Researcher: Bacterial thioredoxin has a prominent tryptophan just before its active-site cysteines. The target sequence is: MATIDVTDSTFEATVLKSDKPVLVDFWADWCGPCKQLSPVVEELSDKYEGQMVFAKIDTNANTATPMNYQVMALPTLLVFKDGQVVNQITGATTKAKLVQAIEGSL

The starting nanobody is: QVQLVESGGGLVQAGGSLRLSCAASGFTLSNSVFHWYRQAPGKEREWVAAIDWDSGDTHYADSVKGRFTISRDNAKNTVYLQMNSLKPEDTAVYYCNVQRLIGGAYYDLYWGQGTQVTVSS

The predicted pose of the binder on its target:
Amino acid sequence: MATIDVTDSTFEATVLKSDKPVLVDFWADWCGPCKQLSPVVEELSDKYEGQMVFAKIDTNANTATPMNYQVMALPTLLVFKDGQVVNQITGATTKAKLVQAIEGSL
Amino acid sequence: QVQLVESGGGLVQAGGSLRLSCAASGFTLSNSVFHWYRQAPGKEREWVAAIDWDSGDTHYADSVKGRFTISRDNAKNTVYLQMNSLKPEDTAVYYCNVQRLIGGAYYDLYWGQGTQVTVSS
């Protein structure tokens, strides 16, 4: 497992100050599509190890970060590069589309 | 016109109980998850509980497990939050929120206006 759990308090250090691009998976335990996406994100975290950091944030326990980045839907994936959002995927997506977003942000 | 109307808030002594209601109108409730959130003065909004309208499955924040129960009445298009063993820390404005599943994502659909709960020691 290569994904990192982040919280409102660890988000800056892990995501914003990373020297690598970071994909952040916003999820909640009541969200069925979030649970369906999780294995795909885990697989890709292994494939791109060393090139991108993969993080996940539980939006039930962490309400500030979703609000700060205007995350209004779940699942949402945000890609950060040099502390700025460079890509966003909302809702169910395919592995192919997720790979395209990752590779476009490397 | 979509409306979520909260009611049932008030002043109660620690150890007491209150039941909040969230009446929904103006939309079909299928494929929806209802939430209760709360916000105390000077604090971030906090998620409290959720119920899937279709299945009845429930989810709770650790801080309220065993004390609060979320439920729904399909015939009345209403979601409830039964709050038992109330503590001063539960003092907040409680908000009802609904999210709907559209195209594989849950989107924030509407928020109620909030109802004040005050728990005195």

How do they meet?

Modeller: Every structure and outcome here is computed rather than measured. Numbering runs sequentially along each chain. That tryptophan, Trp30, touches binder Val33, His35, His59, Gln99 and Tyr106. In the binder's CDR3 loop, Gly104, Tyr106 and Asp108 form backbone-to-backbone hydrogen bonds with target Ala92, Leu74 and Met72, respectively.

Researcher: What does R100K do in CDR3?

Modeller: Arg100 has no steady target contact. The mutation is a large predicted gain and makes the new parent, the design we build on. Lys100 also lacks steady contacts, so the interface offers no explanation.

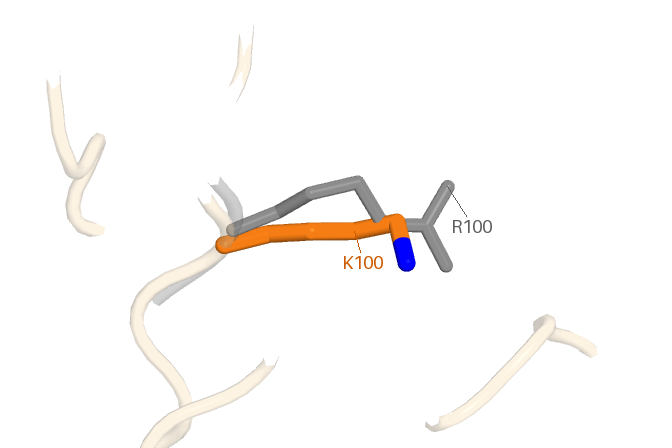
R100K, with the old side chain gray and the new orange; target residues, blue in close-ups, are too distant to appear. These views use one predicted model apiece and draw its polar contacts as dashes; the text goes by what most predictions agree on, which may be fewer bonds.

Researcher: And Y107R?

Modeller: Tyr107 rests against target Ala73. Predicted binding is greatly reduced, so the parent stays. The mutant cannot be placed reliably; losing aromatic packing may matter in this background.

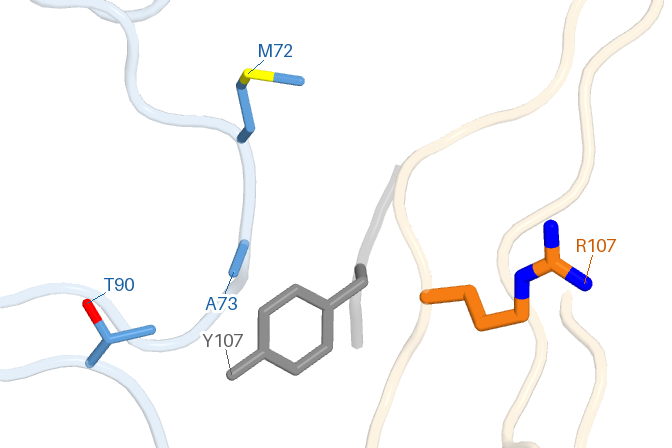
Y107R overlaid on the parent's pose, with target Met72, Ala73 and Thr90.

Researcher: What about Y107R together with D108V?

Modeller: Beside Tyr107's Ala73 contact, Asp108 touches target Met72 and bonds to its backbone. The pair is predicted to stabilize the complex and is kept. Arg107 and Val108 preserve those contacts. D108V therefore helps when Arg107 is present, perhaps because an uncharged side chain better suits the nonpolar methionine.

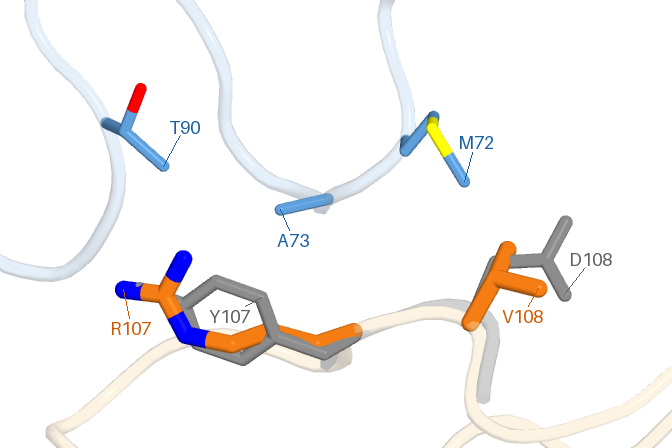
Y107R and D108V, with target Met72, Ala73 and Thr90.

Researcher: How does H59R fare in CDR2?

Modeller: His59 lies against target Asp29 and Trp30, hydrogen-bonding to the aspartate. The mutant is inferior by the score and is dropped. Arg59 forms a salt bridge with Asp29 but leaves Trp30 and approaches target Lys35. Repulsion and lost packing probably outweigh the new attraction.

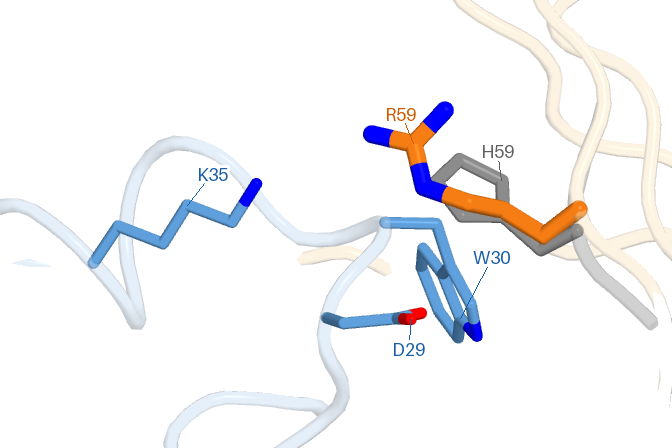
H59R, with target Asp29, Trp30 and Lys35.

Researcher: And L29P with D52N?

Modeller: Neither Leu29 in CDR1 nor Asp52 in CDR2 consistently touches the target. Predicted binding is improved, and both mutations carry forward. The replacements make no steady contacts either, leaving the cause unclear.

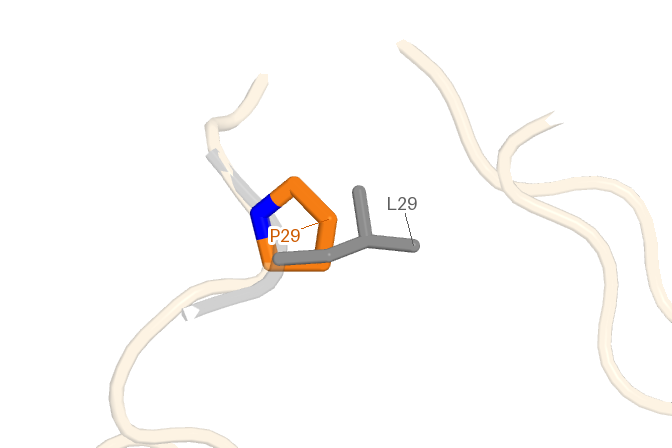
L29P, with no target residue near enough to draw.

Researcher: What happens with Q99L, L101V and G103L?

Modeller: Gln99 sits against target Trp30, Leu101 grazes Pro33, and Gly103 brushes Gly91 and Ala92. This is a large predicted loss, so the parent stands. Leu99 still meets Trp30, but Val101 and Leu103 have no steady contacts, and binder Tyr106 loses target Pro33. The loop may shift, though no single mutation can be blamed.

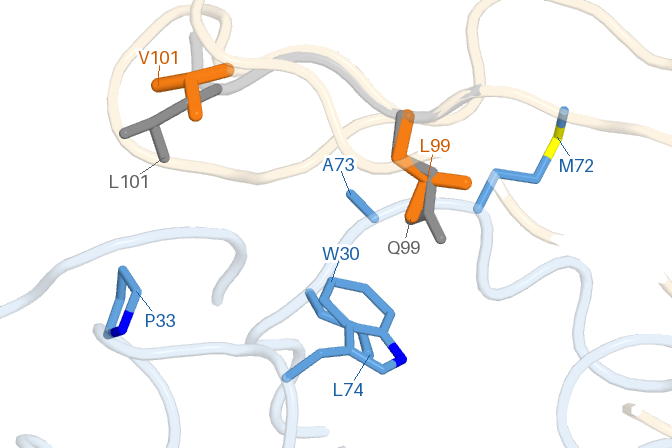
Q99L and L101V, with target Trp30, Pro33 and Met72 to Leu74.

Researcher: And G103W, Y106Q and R107L?

Modeller: Gly103 skims target Gly91 and Ala92, and Arg107 touches Ala73. Tyr106 covers target Trp30, Cys31 and Pro33 while bonding to Leu74. The set is predicted to destabilize the complex severely and is discarded. No dependable pose emerges; removing the ring from that nonpolar patch could contribute.

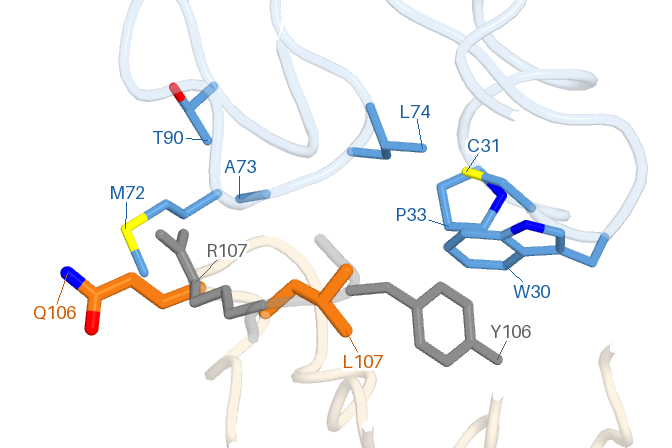
Y106Q and R107L overlaid on the parent's pose, with target Trp30, Cys31, Pro33 and Ala73.

Researcher: What of A105I with V108P?

Modeller: Ala105 lightly touches target Ala73, Leu74, Pro75, Thr90 and Gly91, while Val108 holds Met72. Predicted binding is sharply reduced, and neither is kept. The pose is uncertain, but proline lacks the amide hydrogen that the Met72 bond may need, and isoleucine may crowd its neighbours.

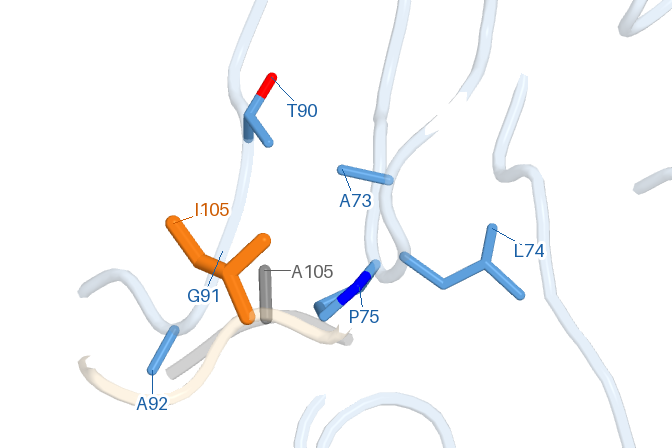
A105I, with target Ala73 to Pro75 and Thr90 to Ala92.

Researcher: How about T28N, Q99W and V108N?

Modeller: Thr28 in CDR1 has no steady contact, Gln99 meets target Trp30, and Val108 touches and bonds to Met72. The trio is predicted to improve binding and becomes the parent. Trp99 spans target Trp30, Met72, Ala73 and Leu74. Asn108 retains the Met72 contacts, Asn28 gains none, and Arg107 loosens from Ala73. The broad indole plausibly fills a nonpolar gap, although its effect is not isolated.

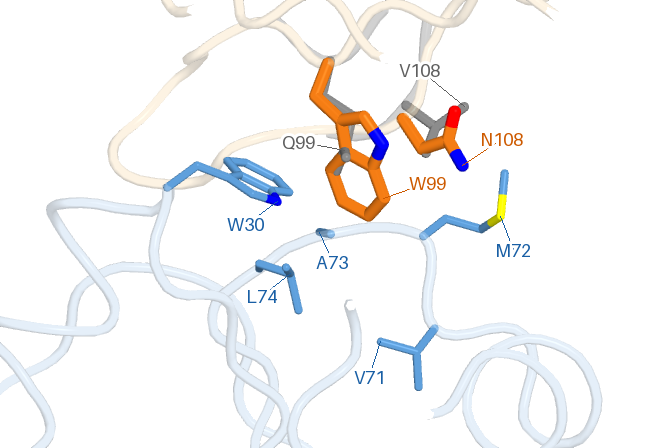
Q99W and V108N, with target Trp30 and Val71 to Leu74.

Researcher: And W99E with G104W?

Modeller: Trp99 covers that patch, and Gly104 bonds to target Ala92. The predicted loss is large, so the parent remains. Without a trustworthy pose, a charge among nonpolar groups and bulk replacing glycine are only possible causes.

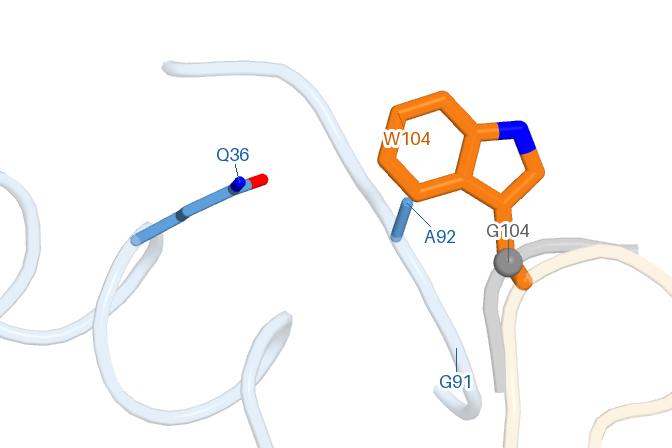
G104W, with target Gln36, Gly91 and Ala92.

Researcher: What does A105L do?

Modeller: Ala105 grazes target Ala73, Leu74, Thr90 and Gly91. Leucine is predicted to impair binding and is not adopted. It packs more fully against those residues, but binder Gly104 loses its Ala92 bond. The extra bulk probably pushes the backbones apart.

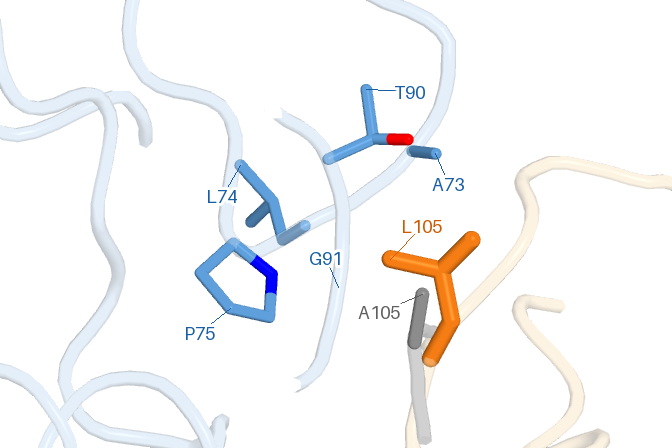
A105L, with target Ala73 to Pro75, Thr90 and Gly91.

Researcher: And W99Y, G104Y and R107G?

Modeller: Trp99 bridges target Trp30 and Met72 to Leu74, Gly104 bonds to Ala92, and Arg107 brushes Met72, Ala73 and Thr90. Far inferior by the score, this mutant is set aside. Its placement is unreliable; a smaller ring at 99 or altered loop flexibility might be responsible.

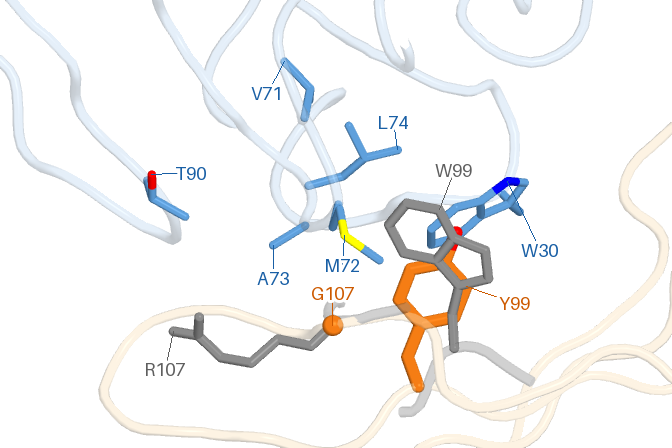
W99Y and R107G, with target Trp30, Val71 to Leu74 and Thr90.

Researcher: What about the reversions K100R and R107Y?

Modeller: Lys100 has no steady contact, and Arg107 has only those light ones. Predicted binding is essentially unchanged, and the parent stays. Tyr107 regains packing against target Ala73, while Arg100 remains unengaged. The effects may cancel, or these positions may matter less in this background.

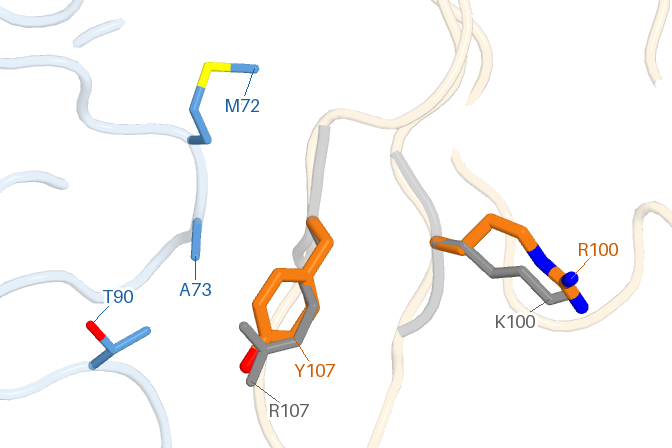
R107Y and K100R, with target Met72, Ala73 and Thr90.

Researcher: And Y106F?

Modeller: Tyr106 lies over target Trp30, Cys31 and Pro33, its backbone bonded to Leu74. The prediction is about level, so tyrosine stays. Phe106 keeps all these contacts, suggesting that the hydroxyl adds little.

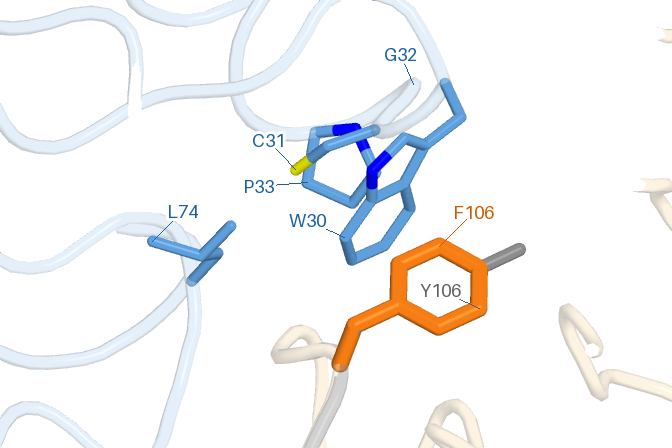
Y106F, with target Trp30 to Pro33 and Leu74.

Researcher: How do Y106D and R107K fare?

Modeller: Tyr106 has those same contacts, and Arg107 skims target Met72, Ala73 and Thr90. The pair is predicted to impair binding greatly and is rejected. Asp106 keeps target Trp30 and the Leu74 bond but loses Cys31 and Pro33, while Lys107 grazes Met72 and Ala73. Binder Ala50 loses Trp30, though Leu101 gains Pro33. A short, charged side chain probably covers this nonpolar surface poorly.

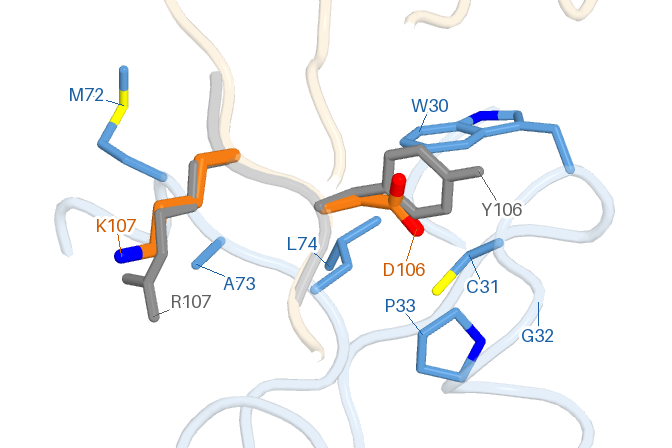
Y106D and R107K, with target Trp30 to Pro33 and Met72 to Leu74.

Researcher: And G104N, A105Q and Y106L?

Modeller: Gly104 bonds to target Ala92, Ala105 brushes Ala73, Leu74, Thr90 and Gly91, and Tyr106 covers the Trp30 patch. The result is a predicted loss, leaving the parent in place. Leu106 keeps tyrosine's contacts, Gln105 meets Ala73, and Asn104 adds packing against Gly91 and Ala92 plus a hydrogen bond to the latter.

Elsewhere, binder Trp47 gains Trp30, but His59 loses its bond to target Asp29, and binder Glu44 nears the like-charged target Asp8. Those costs may outweigh the added contacts.

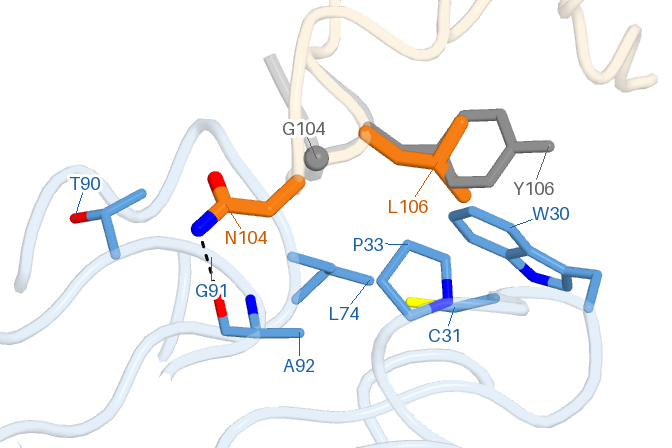
Y106L and G104N, with target Trp30, Cys31, Pro33, Leu74, Gly91 and Ala92.

Researcher: Which design is best overall?

Modeller: The parent carrying T28N, L29P, D52N, Q99W, R100K, Y107R and D108N is far superior to the start by the score, with a confidently predicted interface. Its sequence is: QVQLVESGGGLVQAGGSLRLSCAASGFNPSNSVFHWYRQAPGKEREWVAAINWDSGDTHYADSVKGRFTISRDNAKNTVYLQMNSLKPEDTAVYYCNVWKLIGGAYRNLYWGQGTQVTVSS

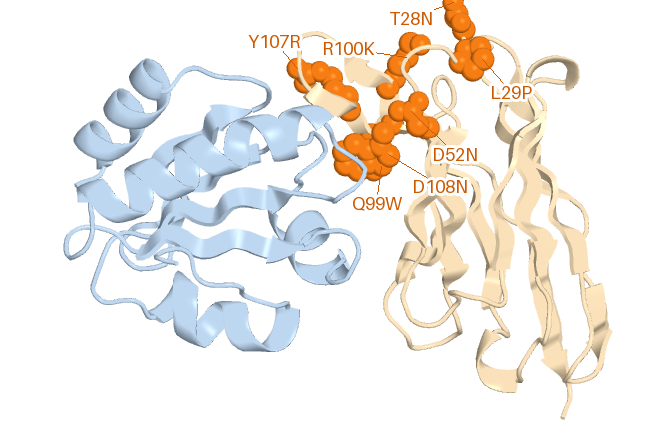
The final complex, target pale blue and binder pale orange, with side chains that differ from the start as orange spheres.

Researcher: What does this target want from a binder?

Modeller: The predictions favor surrounding target Trp30 with binder Val33, His35, Ala50, His59, Trp99 and an aromatic ring at 106, either tyrosine or phenylalanine. His59 also bonds to target Asp29, while framework Arg45 and Trp47 meet target Thr63 and Asn60.

They also favor backbone bonds from binder positions 104, 106 and 108 to target Ala92, Leu74 and Met72, with glycine at 104, alanine at 105 and uncharged valine or asparagine at 108. They disfavor arginine at 59 and bulk at 105. Acidic residues at 99 or 106, large rings at 104 and proline at 108 also look unfavorable, though that evidence comes only from combined mutations.